The target is immunity protein 42 of a polymorphic toxin system from Rhizobium.

Target sequence: MIFGNKEHFAIESGVSKFLKSKNQMAIGFFNIYINSFQYGVRKEDASILGSSYYEVKNRIKDTGKHGFSKLLSAAEIIHIFQYESYGIGSRVDDLIAHQDGKLLQEIIDNKIVWAPDGDAAFDDGGHVFQIDEGKMVRIIGFINDIPAKNTSEIRIEAVKFYKILQDWSDFFYKDWDRNH

Starting antibody Fv: VH: DVQLQESGPSLVKPSQTLSLTCSVTGDSVKYRPWSWIRKFPGNRLEYMGYVDYSGNTRYNPSLKSRISITRDTSKNQYYLDLNSVTTEDTATYYCANDYRGYWGQGTLVTVSA VL: DIVLTQSPATLSVTPGNSVSLSCRASQSVKAFLHWYQQKSHESPRLLIKYADQRLSGIPSRFRGRGRGTRFRLSINSVETEDFGMYFCQQLYRRRYTFGGGTKLEIK

Predicted complex (target, then binder):
């Protein structure tokens, strides 16, 4: 059950078992595709999909609020995140030395991290950042390794991006409602 | 420089709750995962759990229903509560930031009747 | 859970000789592995972060290597201050675990 285009941006989920709890909803997988790169574990029992569902609902609710104040490359944003969150790499004087954690604070406060550490759906090490840029949404994916791997990036019209999220969440909720 | 300091009782009776405080200076508990780790007699280390930058927690499954880690970002502190302790919980308790490798001095907590 | 197995449990060495300590993970932790030293009555001291990155102030005789499931800490020309416990810690997927430790002692 795929929403969007895997060669651009898509969400895919698969359910192995529906659960009665509205907070848990299902056992299955939730994958995000960016420029044909897959982020998320592809197994029947990868995660509890309620968390994926509510994360998507919250992102729709906060449409336009996932902004970032700096115009930086994907590699630069990933470096800031890895350095400030994990101590990976070294301080870059022009980007980090003058910000001292403020850019990470913005990443966190604006909920730019869609796929974080600790989400079982992304136990492959997948990380996905969403950055709202007015009429466009910038999506960055990477595997959180040293160095970061399988980095991908797209910009997609905000209307199209949020329609994909809405269509998936509506379908998933209806599918759960019928089958639990 | 980042400093972590554990505080709390050194003696706790069986069945009671062990409560410890970690005070952090030089960094913010708001933006990093912060951990509790204990060392048993015999030098075995056990990772107990953490609280992360979103306020979410993750606990060692062996401690699951007994452990609570919380934080107070206004005081720049985070806390360990371990319920229903036994003598097997006697250990030196450390607060730590795993990714940066900063550890407190450790505090020995003895569980004894 | 990811299990870390350290070997040997005890390593006796004459100062001036070199040693290699092993840490093996039950599944890949990529490069998310730290090495700690703990001397008697002290807190653990981070020596090597992320498999091979020596922290500032750590002597160059300490070197880490490895990726995936197999990691080693080498100490070239062991000095008397190097005796103590050595632990590996994995940080992959926030399911942090420690190895059982290797005691480095004077022969």
């Amino acid at each position: 059950m795929i929403f969007g285009n895997k060669e651009h941006f898509a969400i895919e989920s698969g359910v192995s078992k529906f659960l009665k709890s509205k907070n848990q909803m299902a056992i299955g997988f939730f994958n995000i595709y960016i420029n044909s790169f897959q982020y998320g574990v592809r197994k029947e029992d990868a995660s509890i999909l309620g968390s994926s569902y509510y994360e998507v609902k919250n992102r729709i609710k906060d449409t336009g609020k996932h902004g970032f104040s700096k115009l930086l490359s994907a590699a630069e944003i990933i470096h800031i995140f890895q350095y400030e969150s994990y101590g990976i790499g070294s301080r870059v004087d022009d980007l980090i030395a003058h910000q001292d954690g403020k850019l990470l604070q913005e990443i966190i406060d604006n909920k730019i991290v869609w796929a974080p550490d600790g989400d079982a759906a992304f136990d492959d090490g997948g990380h996905v950042f969403q950055i709202d840029e007015g009429k466009m949404v910038r999506i960055i994916g990477f595997i959180n390794d040293i160095p970061a791997k399988n980095t991908s990036e797209i910009r997609i019209e905000a209307v199209k991006f949020y329609k994909i999220l809405q269509d998936w969440s509506d379908f998933f909720y209806k599918d759960w409602d019928r089958n639990h | 420089d980042v400093q972590l300091q554990e505080s709390g009782p050194s003696l706790v009776k069986p069945s009671q709750t062990l409560s410890l405080t970690c005070s952090v200076t030089g960094d913010s508990v708001k933006y990093r995962p912060w951990s509790w780790i204990r060392k048993f007699p015999g030098n075995r280390l056990e990772y107990m759990g953490y609280v992360d930058y979103s306020g979410n927690t993750r606990y060692n499954p062996s401690l699951k229903s007994r452990i609570s880690i919380t934080r107070d970002t206004s005081k720049n502190q985070y806390y360990l509560d371990l319920n229903s302790v036994t003598t097997e919980d006697t250990a030196t308790y450390y607060c730590a930031n795993d990714y940066r490798g900063y550890w407190g001095q450790g505090t020995l907590v003895t569980v004894s009747a | 859970d990811i299990v870390l197995t350290q070997s040997p449990a005890t390593l006796s060495v004459t100062p001036g000789n070199s040693v290699s300590l092993s840490c093996r993970a039950s599944q890949s932790v990529k490069a998310f592995l730290h090495w700690y030293q703990q001397k008697s009555h002290e807190s653990p001291r981070l020596l090597i972060k992320y498999a091979d990155q020596r922290l500032s102030g750590i002597p160059s005789r300490f070197r880490g290597r490895g990726r995936g499931t197999r990691f080693r800490l080498s100490i070239n020309s062991v000095e008397t201050e190097d005796f103590g416990m050595y632990f590996c810690q994995q940080l992959y997927r926030r399911r942090y675990t420690f190895g059982g430790g290797t005691k480095l002692e004077i022969k």

All structures and binding outcomes described here are computed predictions, and none has been measured.

The first mutant carries VH Y31E in CDR-H1 (numbering runs sequentially along each chain), replacing a tyrosine that rests against Q105 in a target helix. The mutation yields a binder predicted to grip the target less firmly than the starting design, which serves as the reference. The model cannot place this mutant reliably. A short, charged glutamate is probably a poor substitute for a ring lying against the helix.

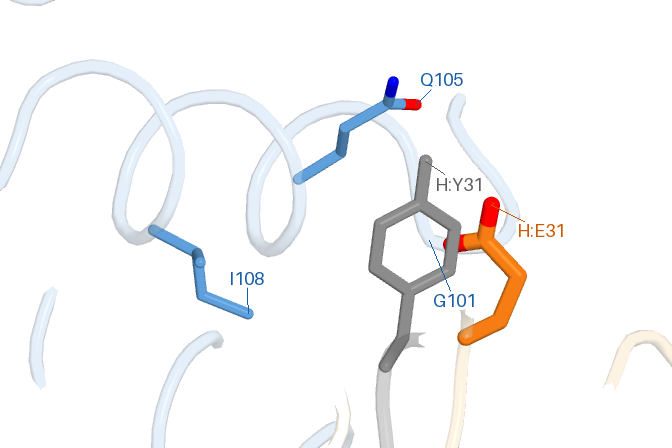
VH Y31E overlaid on the reference pose, with the old side chain in gray, the new one in orange and target G101, Q105 and I108 in blue. Only one of the repeated predictions is pictured each time, with dashes for its possible hydrogen bonds; the description keeps to bonds found in a majority of the models.

VH Y99N and VH R100M change CDR-H3 together. The tyrosine touches target Y86, while the arginine hydrogen-bonds to the backbone of target Y83 and E84 and forms a salt bridge with E84. The double substitution reduces predicted affinity for the target. No dependable binding geometry emerges. Methionine cannot reproduce the arginine's polar bonds, which may explain the loss, but this mutant does not separate the two mutations.

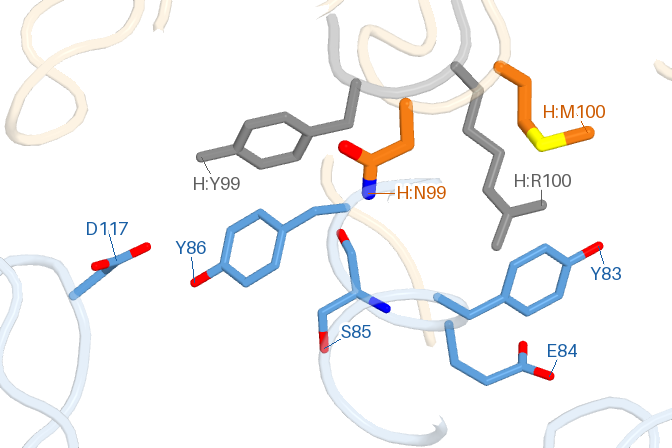
VH Y99N and R100M overlaid on the reference pose, near target Y83, E84, S85 and Y86.

VL K30R, in CDR-L1, exchanges a lysine lying against target D145 for another positive residue. Adding it to the binder should make binding weaker. The modelled complex is too uncertain to show what the arginine touches. Since the charge is preserved, the shape of the side chain may matter here.

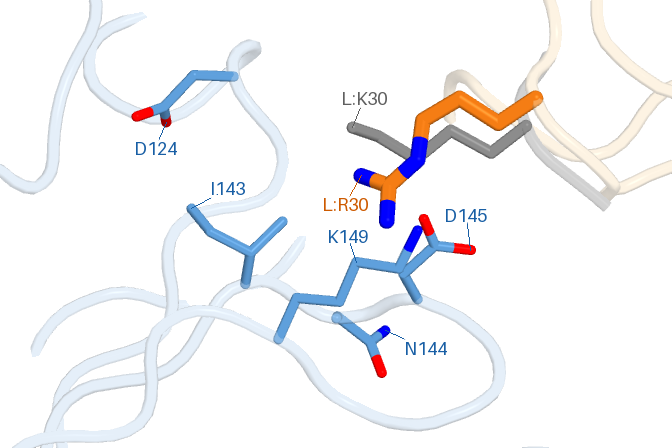
VL K30R overlaid on the reference pose, near target N144, D145 and K149.

VH Y31R puts a long, positive side chain in place of the ring that meets target Q105. Applied to this binder, it is expected to yield a looser binder of the target. The mutant has no well-defined placement. With both charges disfavored at this position, loss of the tyrosine is a likelier cause than the sign of the charge.

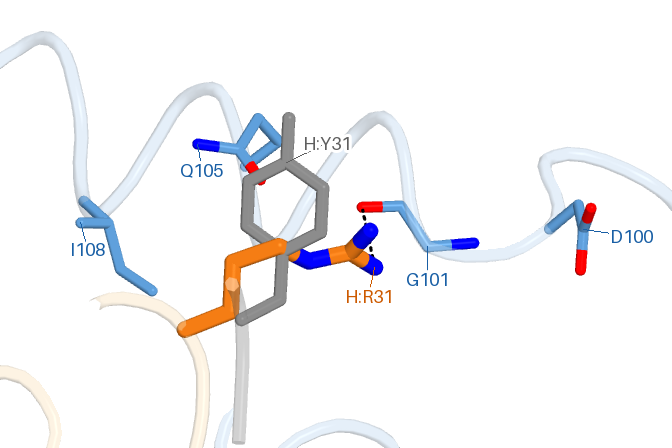
VH Y31R beside target D100, G101, Q105 and I108.

VL Y50H alters a CDR-L2 tyrosine that hydrogen-bonds to the backbone of target Y86 and sits against target Y86, I88 and I146. Once the mutation is made, the binder is predicted to grip the target about as tightly as the reference does, and the reference stays unchanged. Histidine keeps the hydrogen bond and touches target G87, I88 and I146, so the smaller ring seems to do much the same job.

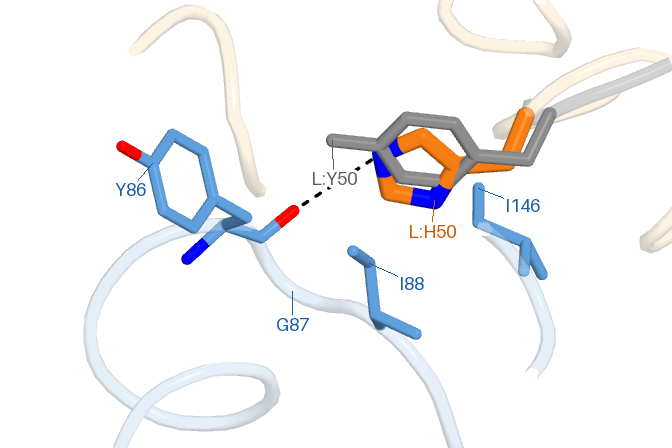
VL Y50H among target Y86, G87, I88 and I146.

VL K30Y replaces the lysine beside target D145 with a neutral aromatic residue. Relative to the reference, predicted binding deteriorates. The tyrosine's contacts cannot be assigned with confidence. Taken with the arginine mutant, this suggests that a slim, flexible, positive side chain suits this acidic spot better than a bulkier one.

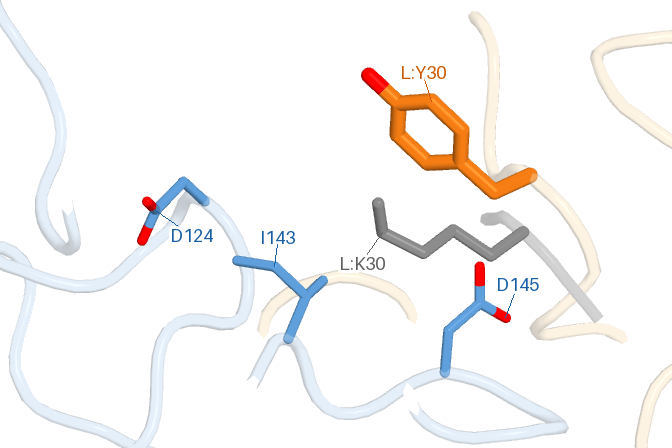
VL K30Y overlaid on the reference pose, near target D124, I143 and D145.

VL Y50I puts a branched aliphatic residue in place of the tyrosine that bonds to the target Y86 backbone and contacts target I88 and I146. It yields a binder predicted to grip the target more firmly, and this becomes the reference. The isoleucine rests on target I146, and the Fv shifts its pose. VH Y53 gains contact with target F81, V113 and P116, while VL R67 loses a hydrogen bond to the target I146 backbone and VL R93 loses its salt bridge with target D123. The smaller residue may let the Fv settle into better nonpolar packing, enough to outweigh the lost polar bonds.

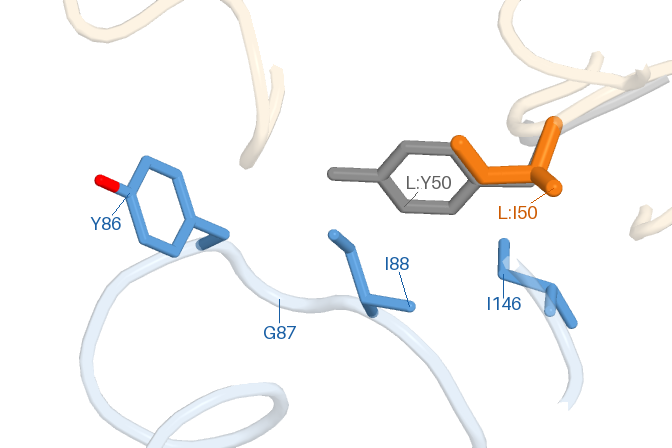
VL Y50I with target Y86, G87, I88 and I146.

VH Y31I removes a tyrosine that, in the shifted pose, lies along target Q105, I108 and D109 and hydrogen-bonds to D109. The substitution sharply reduces computed affinity for the target. The model finds no trustworthy pose. Hydrophobicity alone appears insufficient, as isoleucine has neither the reach of the ring nor its hydroxyl.

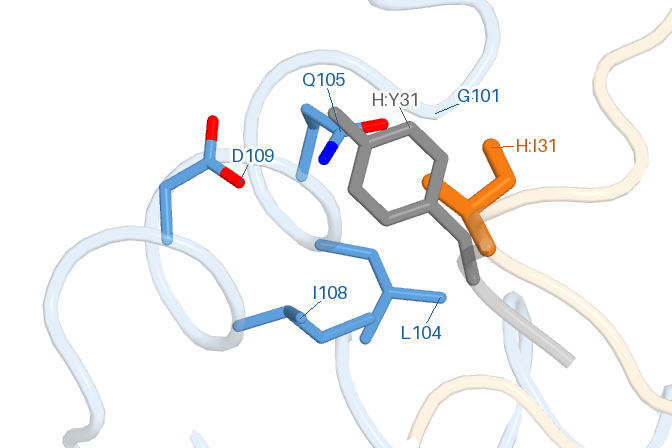
VH Y31I beside target L104, Q105, I108 and D109.

VH Y31M places a longer, flexible nonpolar chain at the same site, where tyrosine meets target Q105, I108 and D109. Adding it to the binder is expected to make binding weaker. The new contacts are again uncertain. Glutamate, arginine, isoleucine and methionine all fall short here, which suggests that this helix favors a flat ring tipped with a hydrogen-bonding group.

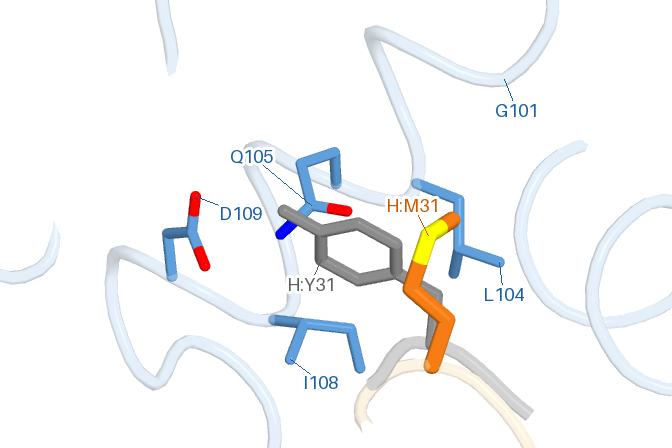
VH Y31M next to target L104, Q105, I108 and D109.

VH Y99E turns the CDR-H3 tyrosine that leans on target Y86 into an acidic residue. Applied to this binder, it yields a much tighter binder in the prediction, and it joins VL Y50I in the reference. Glutamate still touches target Y86, and VH R100 and VL F32 now close in on that residue too. VH R58 gains a hydrogen bond to the target G118 backbone, while VH Y53 leaves target F81, V113 and P116. The glutamate forms no salt bridge with the target, so the benefit may come from removing a bulky ring and letting neighbors gather around target Y86.

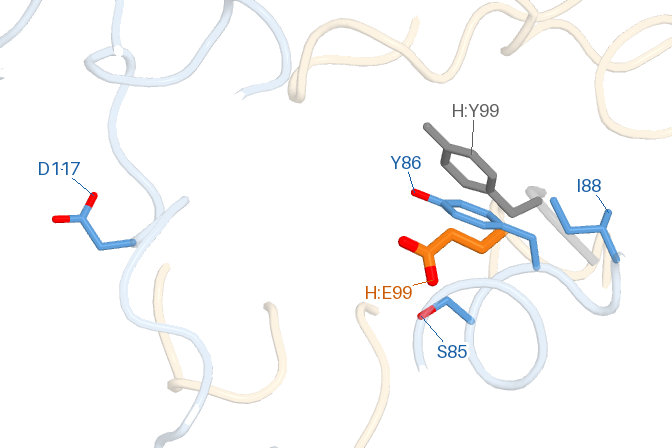
VH Y99E with target S85, Y86, I88 and D117.

The next mutant combines VL A31P in CDR-L1 with VL K49E in the framework. The alanine only grazes target D145 and I146, whereas the lysine hydrogen-bonds to the backbone of target Y86 and G87 and lies against I88. With both mutations made, the binder is predicted to hold the target more loosely than the reference does. Proline contacts target I146, and glutamate touches target G87 and I88 while bonding to the backbone of I88 and G89. VH R32 gains a salt bridge with target E84, but VH E99 loses target Y86, and the backbone bonds from VH R58 to target G118 and from VH R100 to target Y83 disappear. These distant losses may outweigh the gains, though neither mutation can be blamed alone.

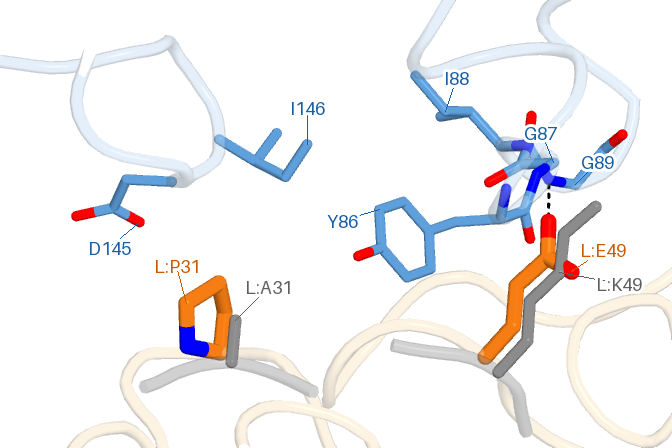
VL A31P and K49E with target Y86, G87, I88, G89, D145 and I146.

VH R100K keeps the charge of an arginine that bonds to the backbone of target Y83 and E84 and lies across Y86 and G87. Relative to the reference, modelled binding deteriorates severely. Lysine merely brushes the target from Y83 to G87, and VL K49 loses its contact with target I88. The likely reason is that arginine's flat guanidinium group can engage several backbone carbonyls at this helix end at once, in a geometry that lysine's single amine cannot match.

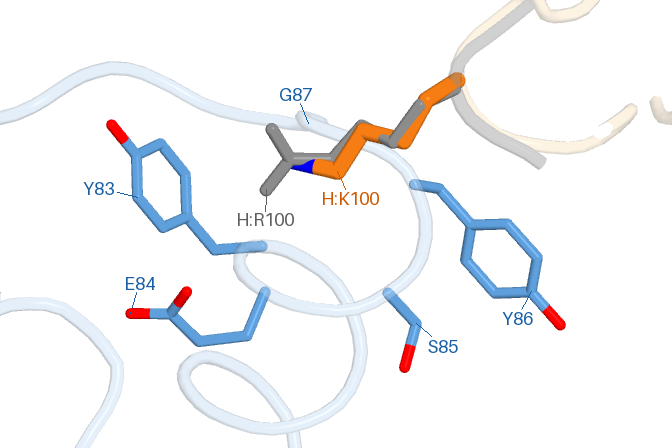
VH R100K alongside target Y83, E84, S85, Y86 and G87.

VH K30H and VH E99Y come together, replacing a CDR-H1 lysine that forms a salt bridge with target D109 and the glutamate that touches target Y86. The pair yields a binder predicted to grip the target far less firmly than the reference. Histidine offers target D109 a hydrogen bond in place of the salt bridge. The tyrosine and VH P33 contact target Y86, and VH Y53 returns to target F81 and V113, but VH R100 no longer lies on target Y86 and G87, and VL F32 also loses Y86. Both the missing charge pair and the rearranged packing could contribute.

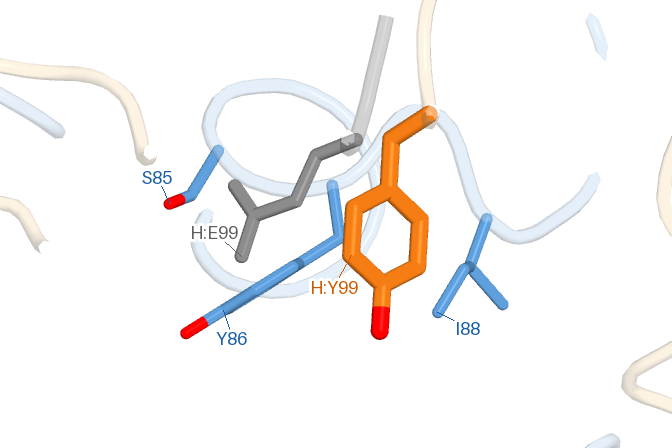
VH E99Y with target S85, Y86 and I88.

VL K30R and VL F32Y are both conservative changes in CDR-L1. The lysine touches target D145, and the phenylalanine nestles among target Y86, N144, D145 and I146. The double substitution greatly reduces predicted affinity for the target. No reliable structure is available to explain it. The added hydroxyl may fit poorly in a snug site, but VL K30R is unfavorable alone in the starting design, so the share due to VL F32Y is unknown.

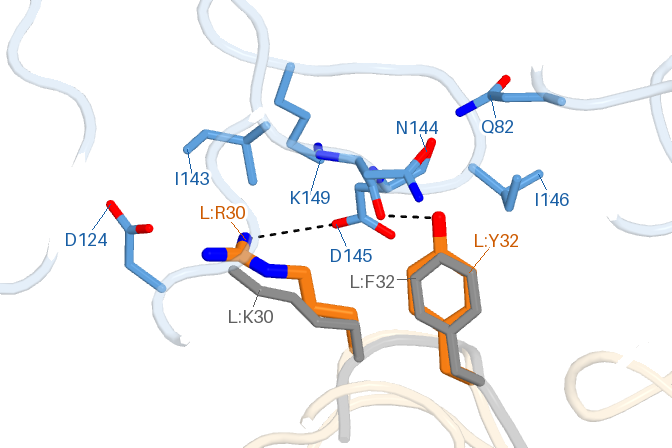
VL K30R and F32Y near target I143, N144, D145 and I146.

VH S54Y and VH N56R enlarge two CDR-H2 residues. The serine has no consistent contact with the target, and the asparagine hydrogen-bonds to the backbone of target D117. Adding both is predicted to make binding much tighter, and this mutant becomes the reference. The tyrosine lies against target I108, K111 and V113 and bonds to the V113 backbone. The arginine forms a salt bridge with target E55, bonds to the backbone of target P116 and D117, and rests on D117 and G118. Elsewhere, VH R58 reaches target A120 and VL Y92 reaches target D124, while VH R100 loses its packing against target Y86. The larger side chains probably help by covering surface that the short ones cannot reach, although the credit cannot be divided between them.

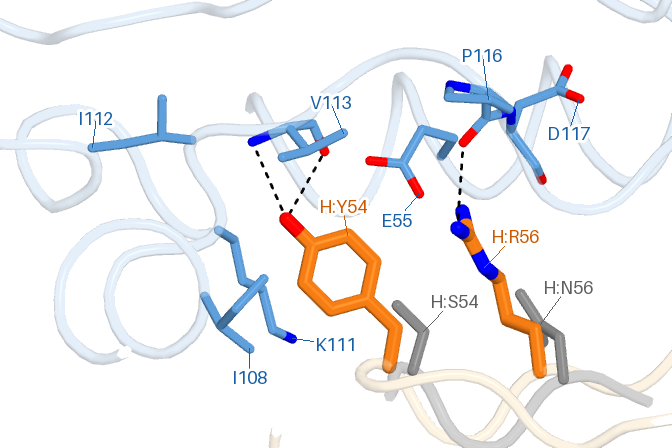
VH S54Y and N56R with target E55, I108, K111, V113, P116 and D117.

VL Y96S trims a CDR-L3 tyrosine that makes no lasting contact with the target. Once it is made, the binder is expected to grip the target about as tightly as the reference does, and the mutation is not carried forward. Serine does not engage the target either. VH R100 gains a bond to the target S85 backbone and contact with target Y86, while VL Y92 loses its packing against target D124. The position seems tolerant because it lies outside the contact surface.

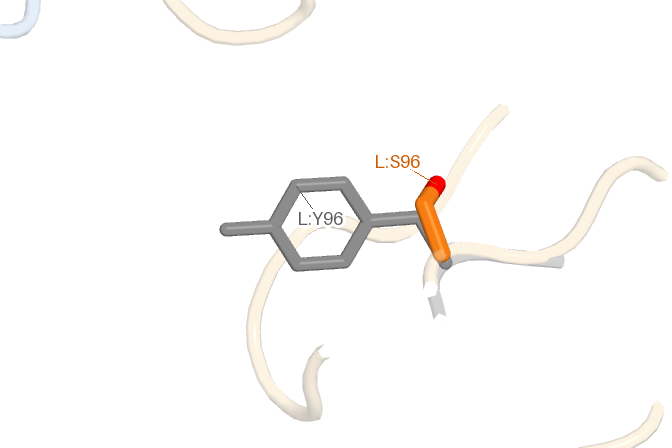
VL Y96S, with no target residue near enough to be drawn.

VH E99Y, this time alone, restores the original tyrosine in place of the glutamate that touches target Y86. Applied to this binder, it yields a looser binder of the target in the prediction. The tyrosine contacts target S85 and Y86 and hydrogen-bonds to target D117, yet VL K49 loses its packing against target I88, as does VL Y92 against target D124. In line with the earlier exchanges of these two residues, the ring appears to make its own contacts at a cost to the fit elsewhere.

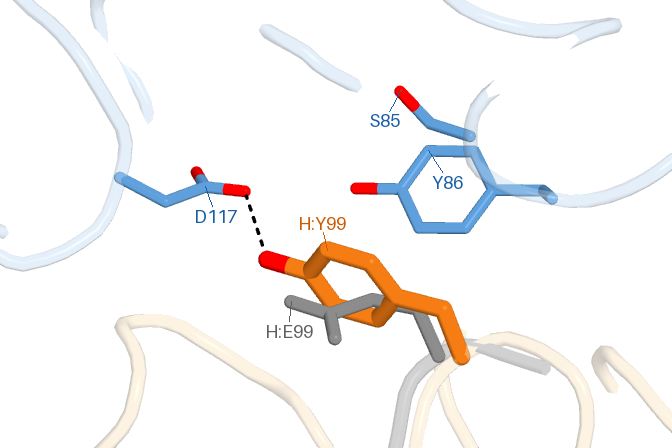
VH E99Y beside target S85, Y86 and D117.

The best design overall carries VL Y50I with VH S54Y, N56R and Y99E. It is predicted to bind far more tightly than the starting design, and its interface is modelled with confidence.

Final design: VH: DVQLQESGPSLVKPSQTLSLTCSVTGDSVKYRPWSWIRKFPGNRLEYMGYVDYYGRTRYNPSLKSRISITRDTSKNQYYLDLNSVTTEDTATYYCANDERGYWGQGTLVTVSA VL: DIVLTQSPATLSVTPGNSVSLSCRASQSVKAFLHWYQQKSHESPRLLIKIADQRLSGIPSRFRGRGRGTRFRLSINSVETEDFGMYFCQQLYRRRYTFGGGTKLEIK

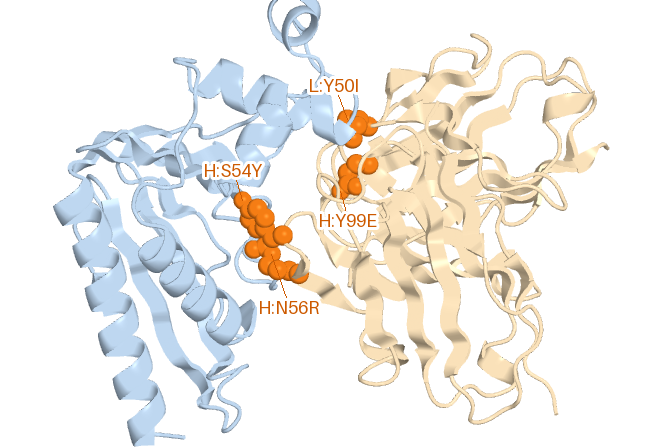
The whole final complex, with the target in pale blue, the binder in pale orange and the side chains that differ from the start as orange spheres.

The predictions favor a binder that surrounds the target segment from Y83 to I88 and bonds to its backbone. That calls for arginine at VH 100, glutamate rather than tyrosine at VH 99, and a compact nonpolar isoleucine at VL 50, with VL K49 supplying further backbone bonds. VL F32 bridges target Y86 and the target loop from N144 to I146, where lysine is the preferred residue tried at VL 30.

Along the target helix from Q105 to D109, the predictions favor tyrosine at VH 31, with VH K30 pairing with target D109. In CDR-H2 they favor tyrosine at VH 54 together with arginine at VH 56, which extend the interface to target K111, V113 and E55. VH R58 and VL R67 add positive partners for target D123 and D145.

The changes to avoid are charged or aliphatic replacements for VH Y31, lysine at VH 100, and arginine or tyrosine at VL 30. The pairs VL A31P with K49E and VL K30R with F32Y are also disfavored. On this target, neither keeping a residue's charge nor adding a local hydrogen bond ensures good predicted binding, so each side chain is best judged by how the whole Fv sits around it.